# A helical minibinder against the SecY-interacting protein of Pseudaeromonas

An asparagine stood out at the binding site of the Pseudaeromonas SecY-interacting protein: a small polar residue midway along a helix otherwise lined with leucines, a methionine and charged side chains. A 66-residue minibinder was modelled against this helix and the neighbouring strands and loops. All structures and effects described here came from prediction, not measurement, and real binding may differ.

Target sequence: MSDQVVSALSAFFERWLRYQSSRLLPLRVALDPDWVSPCLHGPVVDGQQCWRPTLRQAPGSMANLESALNTRFHPAVAAFYGHWFSQPLQASFKGLSLTLLQPWNEADYERLQENLLAHWLMQRRLKLPESHFLATTRRDDRVISLDNLSGAVQLEQLGVGCVAVLATDLATFLNRLEPLVAPVPGEVGD

Starting binder: MSKKLLKSMNFEELRDYVLGRLEKFWERNGFEPSPFFKYFKKIFQSKDKEFTKELIKKLLKFWESK

The two are predicted to dock like this:
Amino acid sequence: MSDQVVSALSAFFERWLRYQSSRLLPLRVALDPDWVSPCLHGPVVDGQQCWRPTLRQAPGSMANLESALNTRFHPAVAAFYGHWFSQPLQASFKGLSLTLLQPWNEADYERLQENLLAHWLMQRRLKLPESHFLATTRRDDRVISLDNLSGAVQLEQLGVGCVAVLATDLATFLNRLEPLVAPVPGEVGD
Amino acid sequence: MSKKLLKSMNFEELRDYVLGRLEKFWERNGFEPSPFFKYFKKIFQSKDKEFTKELIKKLLKFWESK
């Protein structure tokens, strides 16, 4: 299960990279010396540097977060967030546009975990099933999330709960993702 | 953030710090106000402190365990 998620995500990274390359879209980000990443490579040119999705040297853990919440997360969460650094990845699932989240660096992994914690507590406050966001959509009140109990991937309306099940598991969801065009460097997109 | 700075904050300062920190993550990922901002704003009204206290408590525990 968790190995299938890691494999599916790796395969998606390869499809995504090929898609950008086939469209002659160089992967560059504006240099921010206060926000560097292992993803960065090559020389700095015109205030920009190349990047690529990059495997972590040591997998990130969710154990401290689980301990703080006194719970156990579905193992797909650590499989999804704990193995790579990357920029967010633009994709579609059966025509639904989305932006798949990944941490940029170790500090970003911490910030991601803080937000997963906040979402968990919000679900409990609202008496909704606990879930973990995976991606954003074009609507500011809808995310794609993993149901903690079942491991299903769902379209979630914030404050309401699951409004559609997209896939029975994360690996299936990832294997069906299609890449979309990456944003222009330095641009803040929706 | 240093443990000393956090202990010097009153409740309102901690609330605003936590909210800003959570929102900054979404801004860095290229999104307008966080998808959770609509709910945090409603919950973070000055008279409903129960959720905010639990959130701060859990974040402090998370930060200490790293």

The asparagine, Asn115, accepted or donated hydrogen bonds with the binder's Trp26 and the backbone of Leu22, both in helix 2. Binder helices 3 and 4 flanked the target's Met122. Each design was built from, and compared with, the parent sequence, meaning the best one up to that point. Substituted residues are always the binder's, and the partners they touch are the target's.

## F51I and F62E

Both phenylalanines lay in helix 4, Phe51 against Leu121, Met122 and Arg125, and Phe62 against Asn64, Leu65, Gln113 and Glu114. Incorporating F51I and F62E was predicted to reduce affinity greatly. No reliable pose emerged. Losing both rings and placing a carboxylate near Glu114 could have been responsible, but the substitutions could not be judged separately.

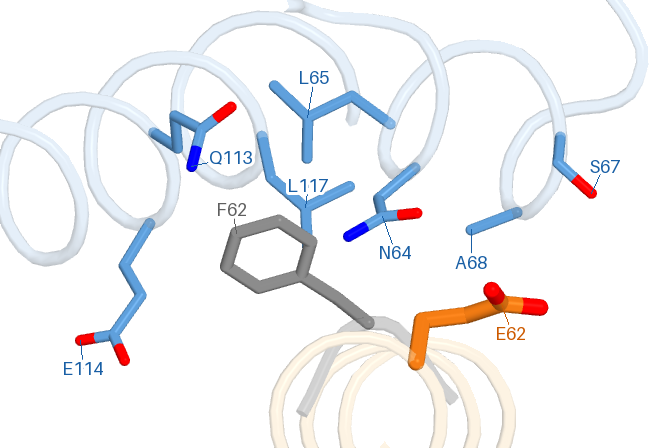
F62E near the target's Asn64, Leu65, Gln113 and Glu114, with the old side chain gray, the new one orange and target residues blue. Dashes in these pictures mark polar contacts in a single prediction; the text follows the consensus of the predictions, so the two can differ.

## R21P and F51Y

Arg21, in helix 2, formed salt bridges with Glu110 and Glu114, while Phe51 covered Leu121, Met122 and Arg125. Under R21P and F51Y, predicted affinity moved sharply downward. Tyr51 kept its partners and hydrogen-bonded to the backbone of Ala118, whereas Pro21 touched only Arg111. Proline cannot form salt bridges and tends to distort helices, making it a plausible, though unisolated, cause.

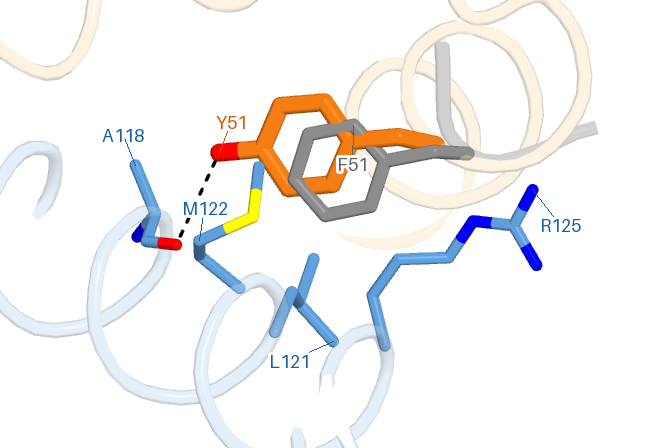
F51Y beside the target's Ala118, Leu121, Met122 and Arg125.

## N29K

Asn29, in helix 2, rested on Pro88 and Leu101. The expectation from modelling was that N29K strengthened binding. Lysine gave up Leu101 but kept Pro88, and added a hydrogen bond to the backbone of Gln102 and a salt bridge with Asp108. Its length and charge apparently reached partners that asparagine could not. This design became the parent sequence.

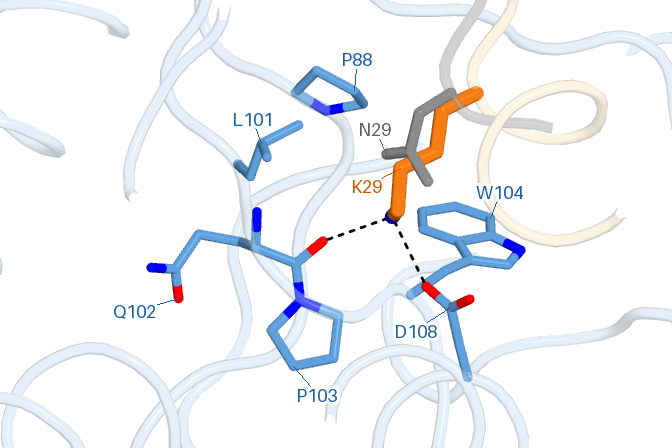
N29K among the target's Pro88, Leu101, Gln102 and Asp108.

## E54V

Glu54, in helix 4, lay against Leu121. For E54V, the computed outcome was a binder likely on par with the parent sequence. Valine touched the same leucine, suggesting that the glutamate's aliphatic stem had already served as well. The substitution was not kept.

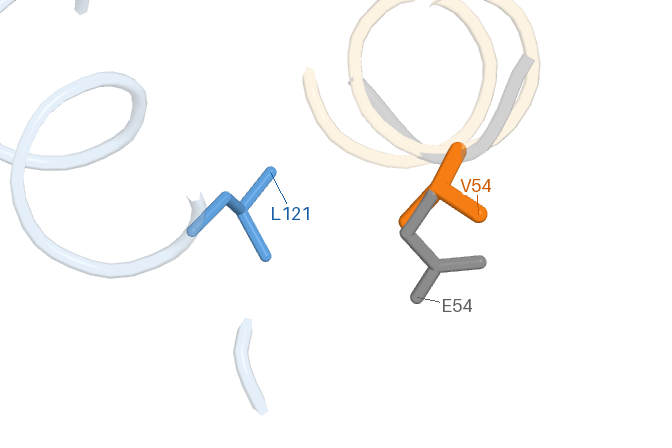
E54V next to the target's Leu121.

## F25R

Phe25, in helix 2, nestled among Asp108, Arg111, Leu112, Asn115 and Phe133. The F25R variant was predicted to be by far the weaker binder. In a shifted pose, arginine formed salt bridges with Glu110 and Glu114 and a hydrogen bond to the backbone of Ala107, leaving Leu112, Asn115 and Phe133 behind. Exposed polar contacts seemed a poor exchange for nonpolar packing.

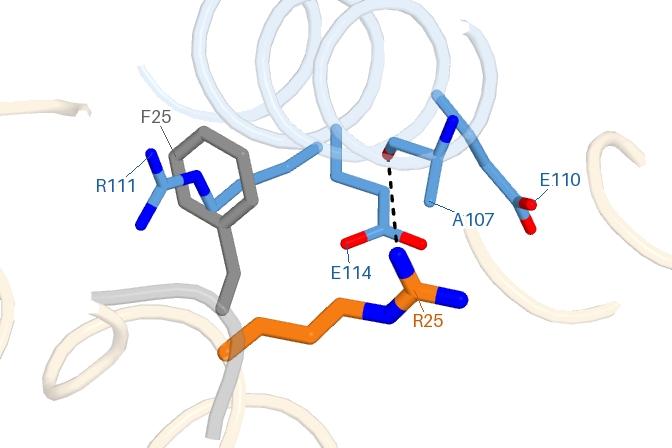
F25R with the target's Ala107, Glu110, Arg111 and Glu114, the old binder superposed on the new pose.

## I43F and K66L

Ile43, in helix 3, only grazed Met122, and the terminal Lys66 leaned on Glu110. With I43F and K66L in place, the parent sequence was predicted to be outperformed. Phe43 spread across Met122, Arg125 and Leu126, while Leu66 touched Asn64 as well as Glu110. Broader nonpolar packing probably helped, although neither substitution could be credited alone. Both joined N29K in the new parent sequence.

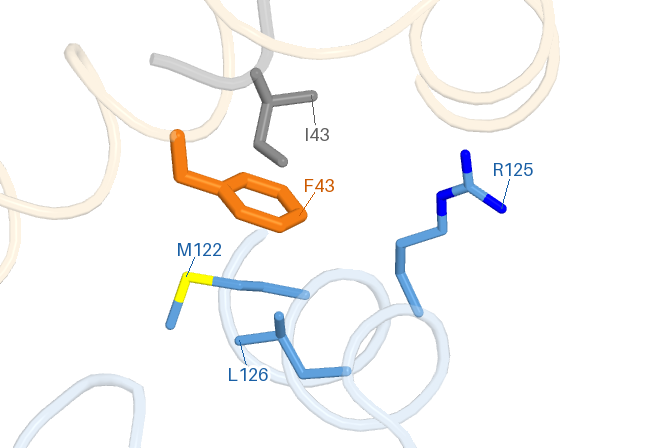
I43F against the target's Met122, Arg125 and Leu126.

## P35G

Pro35, in helix 3, fitted against Thr136, Arg139 and Asp140. Incorporating P35G lowered the computed affinity. Glycine retained just a glancing contact with Asp140. The proline ring had probably supplied both packing surface and backbone rigidity, and glycine offered neither.

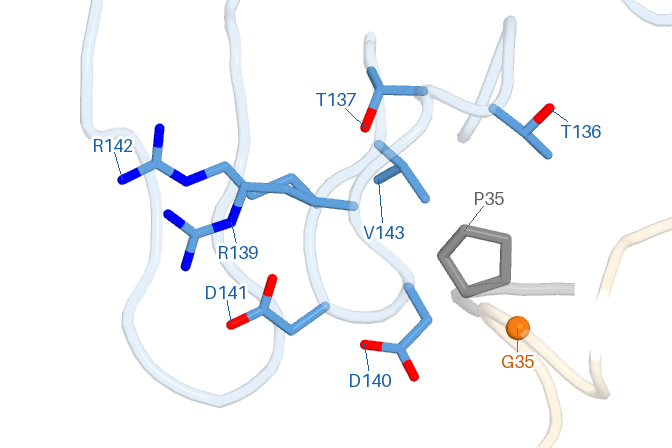
P35G beside the target's Thr136, Arg139 and Asp140.

## K24E and Y39F

Lys24, in helix 2, brushed Arg111, and Tyr39, in helix 3, lay on Met122, Leu158 and Gly159. Under K24E and Y39F, predicted affinity hardly moved. Glu24 formed a salt bridge with Arg111, and Phe39 preserved the tyrosine's packing. Unless their effects cancelled, both the new ion pair and the lost hydroxyl mattered little. Neither substitution was carried forward.

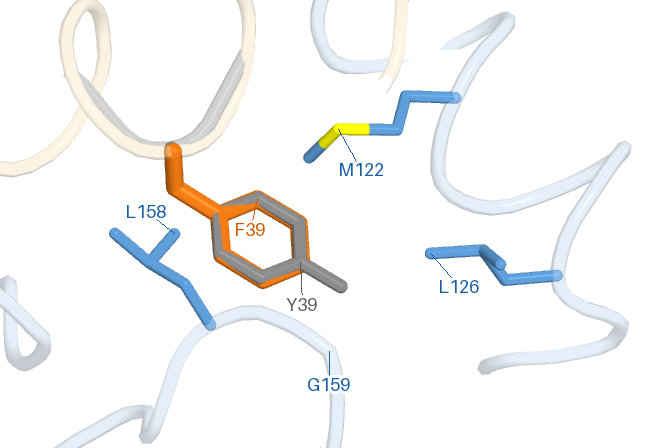
Y39F near the target's Met122, Leu126, Leu158 and Gly159.

## F25K and P35N

Phe25 now touched Asp108, Arg111, Leu112 and Asn115, while Pro35 met Thr136, Arg139 and Asp140. The model's estimate was that F25K with P35N weakened binding severely. Lys25 turned to Glu110 and Glu114, as arginine had, and Asn35 kept only Asp140. The binder's Leu22 also lost its backbone hydrogen bond to Asn115. Both positions shed packing, so either could have contributed.

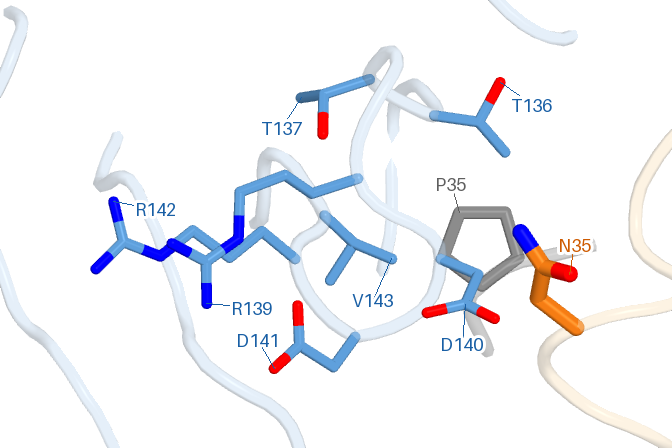
P35N by the target's Thr136, Arg139 and Asp140.

## F31Y and F51L

Phe31, in the loop after helix 2, sat on Thr99, Leu101 and Thr136, and Phe51 on Leu121, Met122 and Arg125. With F31Y and F51L, the computed result was a binder likely much looser than the parent sequence. The pose changed: Tyr31 met Pro183 and Val188 instead, and Leu51 reached only Arg125. The added hydroxyl may have fitted poorly, or leucine may have covered too little.

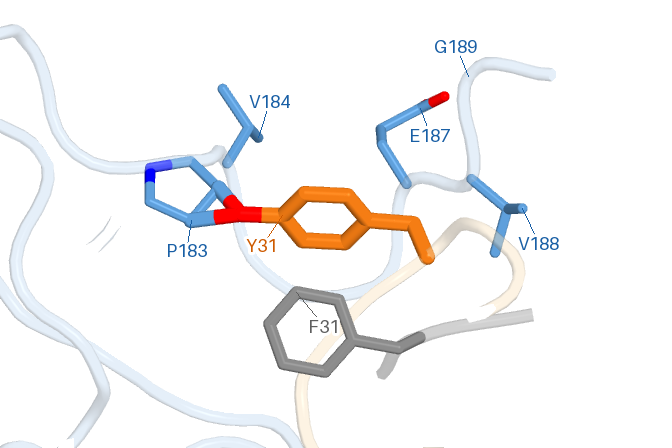
F31Y near the target's Pro183 and Val188, with the old binder overlaid on the new pose.

## P35E

The ring of Pro35 lay along the target loop bearing Thr136, Arg139 and Asp140. The P35E variant was modelled as the weaker binder. Glutamate touched only Asp140, a like-charged neighbour, and the binder's Phe31 slipped off Thr99 and Leu101. Since glycine had also fared worse, loss of the ring was a likelier common cause than charge.

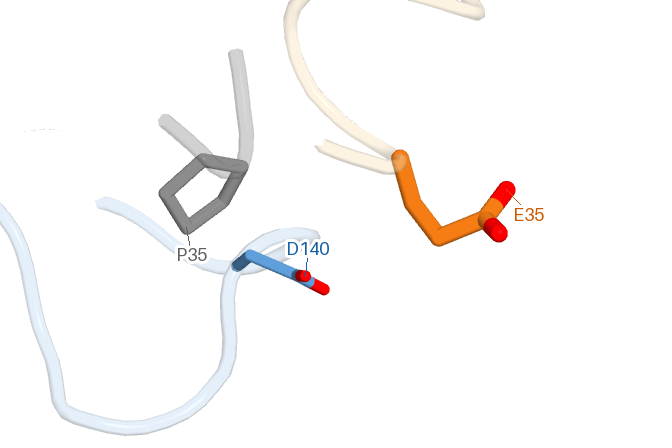
P35E next to the target's Asp140, with the old binder overlaid on the new pose.

## F51A

Phe51 spanned Leu121, Met122 and Arg125. Against a design bearing F51A, the parent sequence was predicted to be the better binder. Alanine kept Arg125 but could not reach the leucine or methionine. Made alone, this substitution indicated that coverage of that hydrophobic patch mattered.

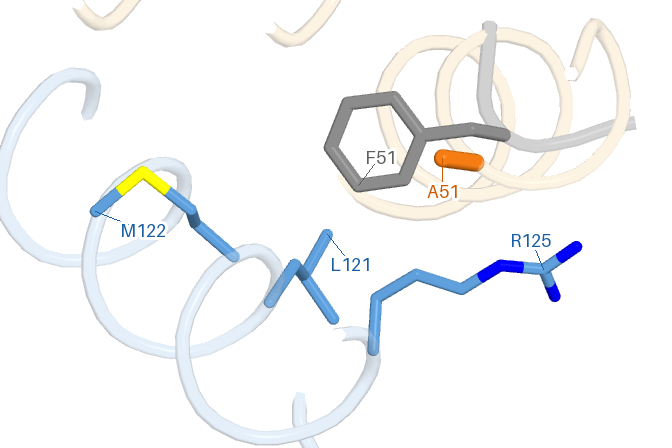
F51A facing the target's Leu121, Met122 and Arg125.

## K29S

Lys29 engaged Pro88, the backbone of Gln102 and Asp108. Incorporating K29S was expected to reduce affinity. Serine made no lasting contact with the target, and the binder's Phe31 lost Leu101. Like asparagine, serine was presumably too short to reach Gln102 and Asp108.

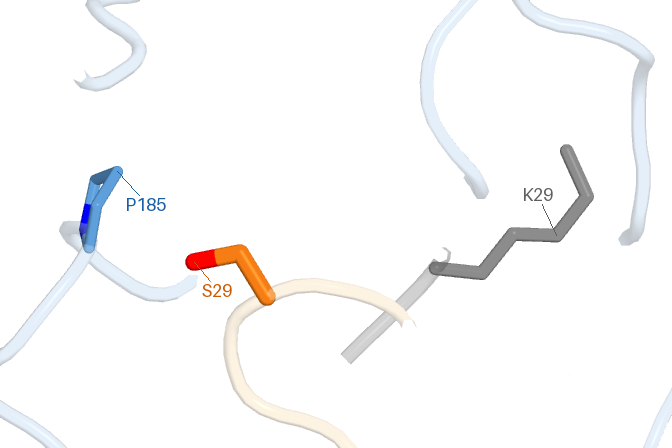
K29S with the target's Pro185, the old binder superposed on the new pose.

## F36L and K38D

In helix 3, Phe36 touched His119 and Phe133, and Lys38 formed a salt bridge with Asp140. Under F36L and K38D, computed affinity stayed about level. Leu36 settled against Phe133, Val143 and Leu158, while Asp38 found no stable partner. The salt bridge may have been dispensable, or the leucine may have offset its loss. The parent sequence was retained.

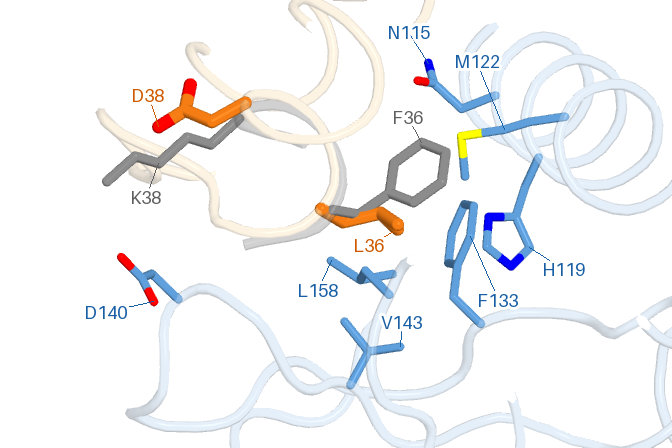
F36L and K38D with the target's His119, Phe133, Asp140, Val143 and Leu158.

## F25M

The ring of Phe25 was bordered by Asp108, Arg111, Leu112 and Asn115. The prediction was that F25M left binding essentially unchanged. Methionine held Arg111, Leu112 and Asn115, and the binder's Lys29 gained contact with Leu112. A nonpolar side chain of similar size evidently sufficed without being aromatic. The substitution was not adopted.

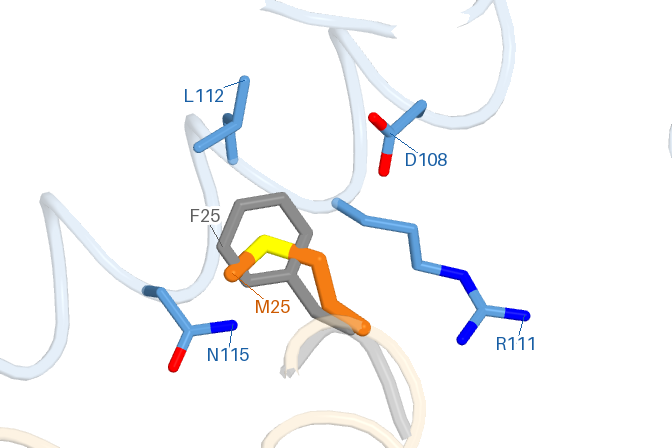
F25M among the target's Asp108, Arg111, Leu112 and Asn115.

## F25W

Phe25 occupied the same niche over Leu112 and Asn115. For F25W, modelling indicated a binder likely looser than the parent sequence. Tryptophan kept most of the packing, added Phe133 and hydrogen-bonded to Asp108, so the contacts did not explain the loss. The indole may simply have been too bulky.

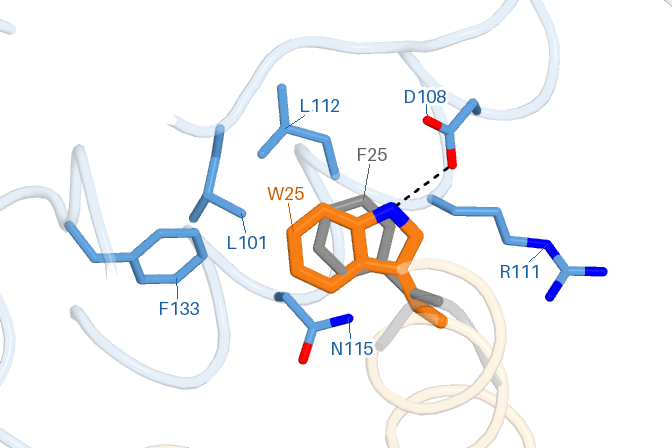
F25W with the target's Asp108, Arg111, Leu112, Asn115 and Phe133.

## Y39D

Tyr39 stretched across Met122, Leu158 and Gly159. The Y39D variant was predicted to be the weaker binder. Aspartate touched only Leu158. Given that phenylalanine had been tolerated alongside K24E, a short, charged group seemed unable to replace the ring on this nonpolar surface.

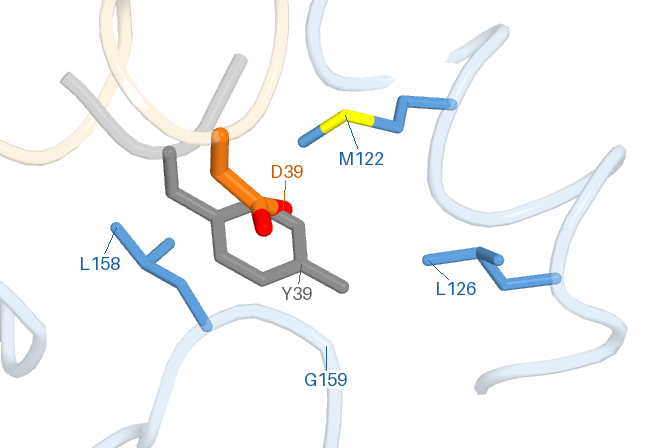
Y39D near the target's Met122, Leu126, Leu158 and Gly159.

## What the target favored

The best design carried N29K, I43F and K66L. It was predicted to bind more strongly than the starting binder, with a confidently modelled interface.

Final binder: MSKKLLKSMNFEELRDYVLGRLEKFWERKGFEPSPFFKYFKKFFQSKDKEFTKELIKKLLKFWESL

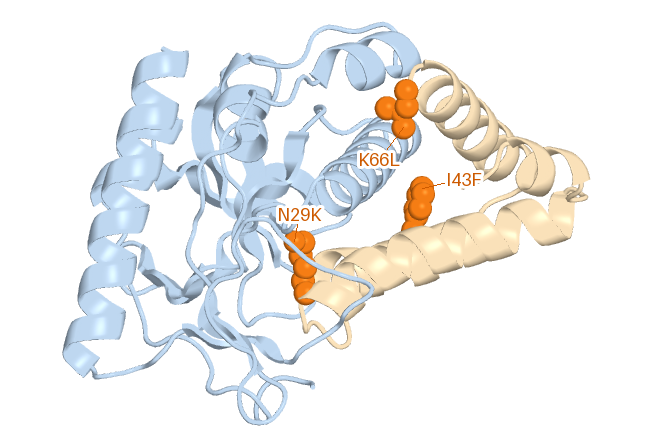
The final complex, with the target pale blue, the binder pale orange and side chains that differ from the start as orange spheres.

The predictions favored broad nonpolar coverage around the target's Met122, supplied by binder rings at 39 and 51 and probably 43. Over the target's Leu112 and Asn115, position 25 needed a medium-sized hydrophobic side chain, phenylalanine or methionine. Position 29 did best with a lysine long enough to reach the target's Asp108 and Gln102, and position 35 with a proline against its Thr136 loop.

The binder's Arg21, Phe31 and Phe62 were changed only in pairs that fared badly, so keeping them was prudent rather than shown to be necessary. Its Leu22 and Trp26, the partners of Asn115, were never varied. Positions 24, 36, 38 and 54 appeared more forgiving, though only 54 was changed alone.

The predictions argued against positive charge or excess bulk at 25, small side chains at 29, 39 and 51, and removal of the proline at 35. New salt bridges did not make up for lost hydrophobic packing, and the favored designs added contacts while leaving the central packing in place.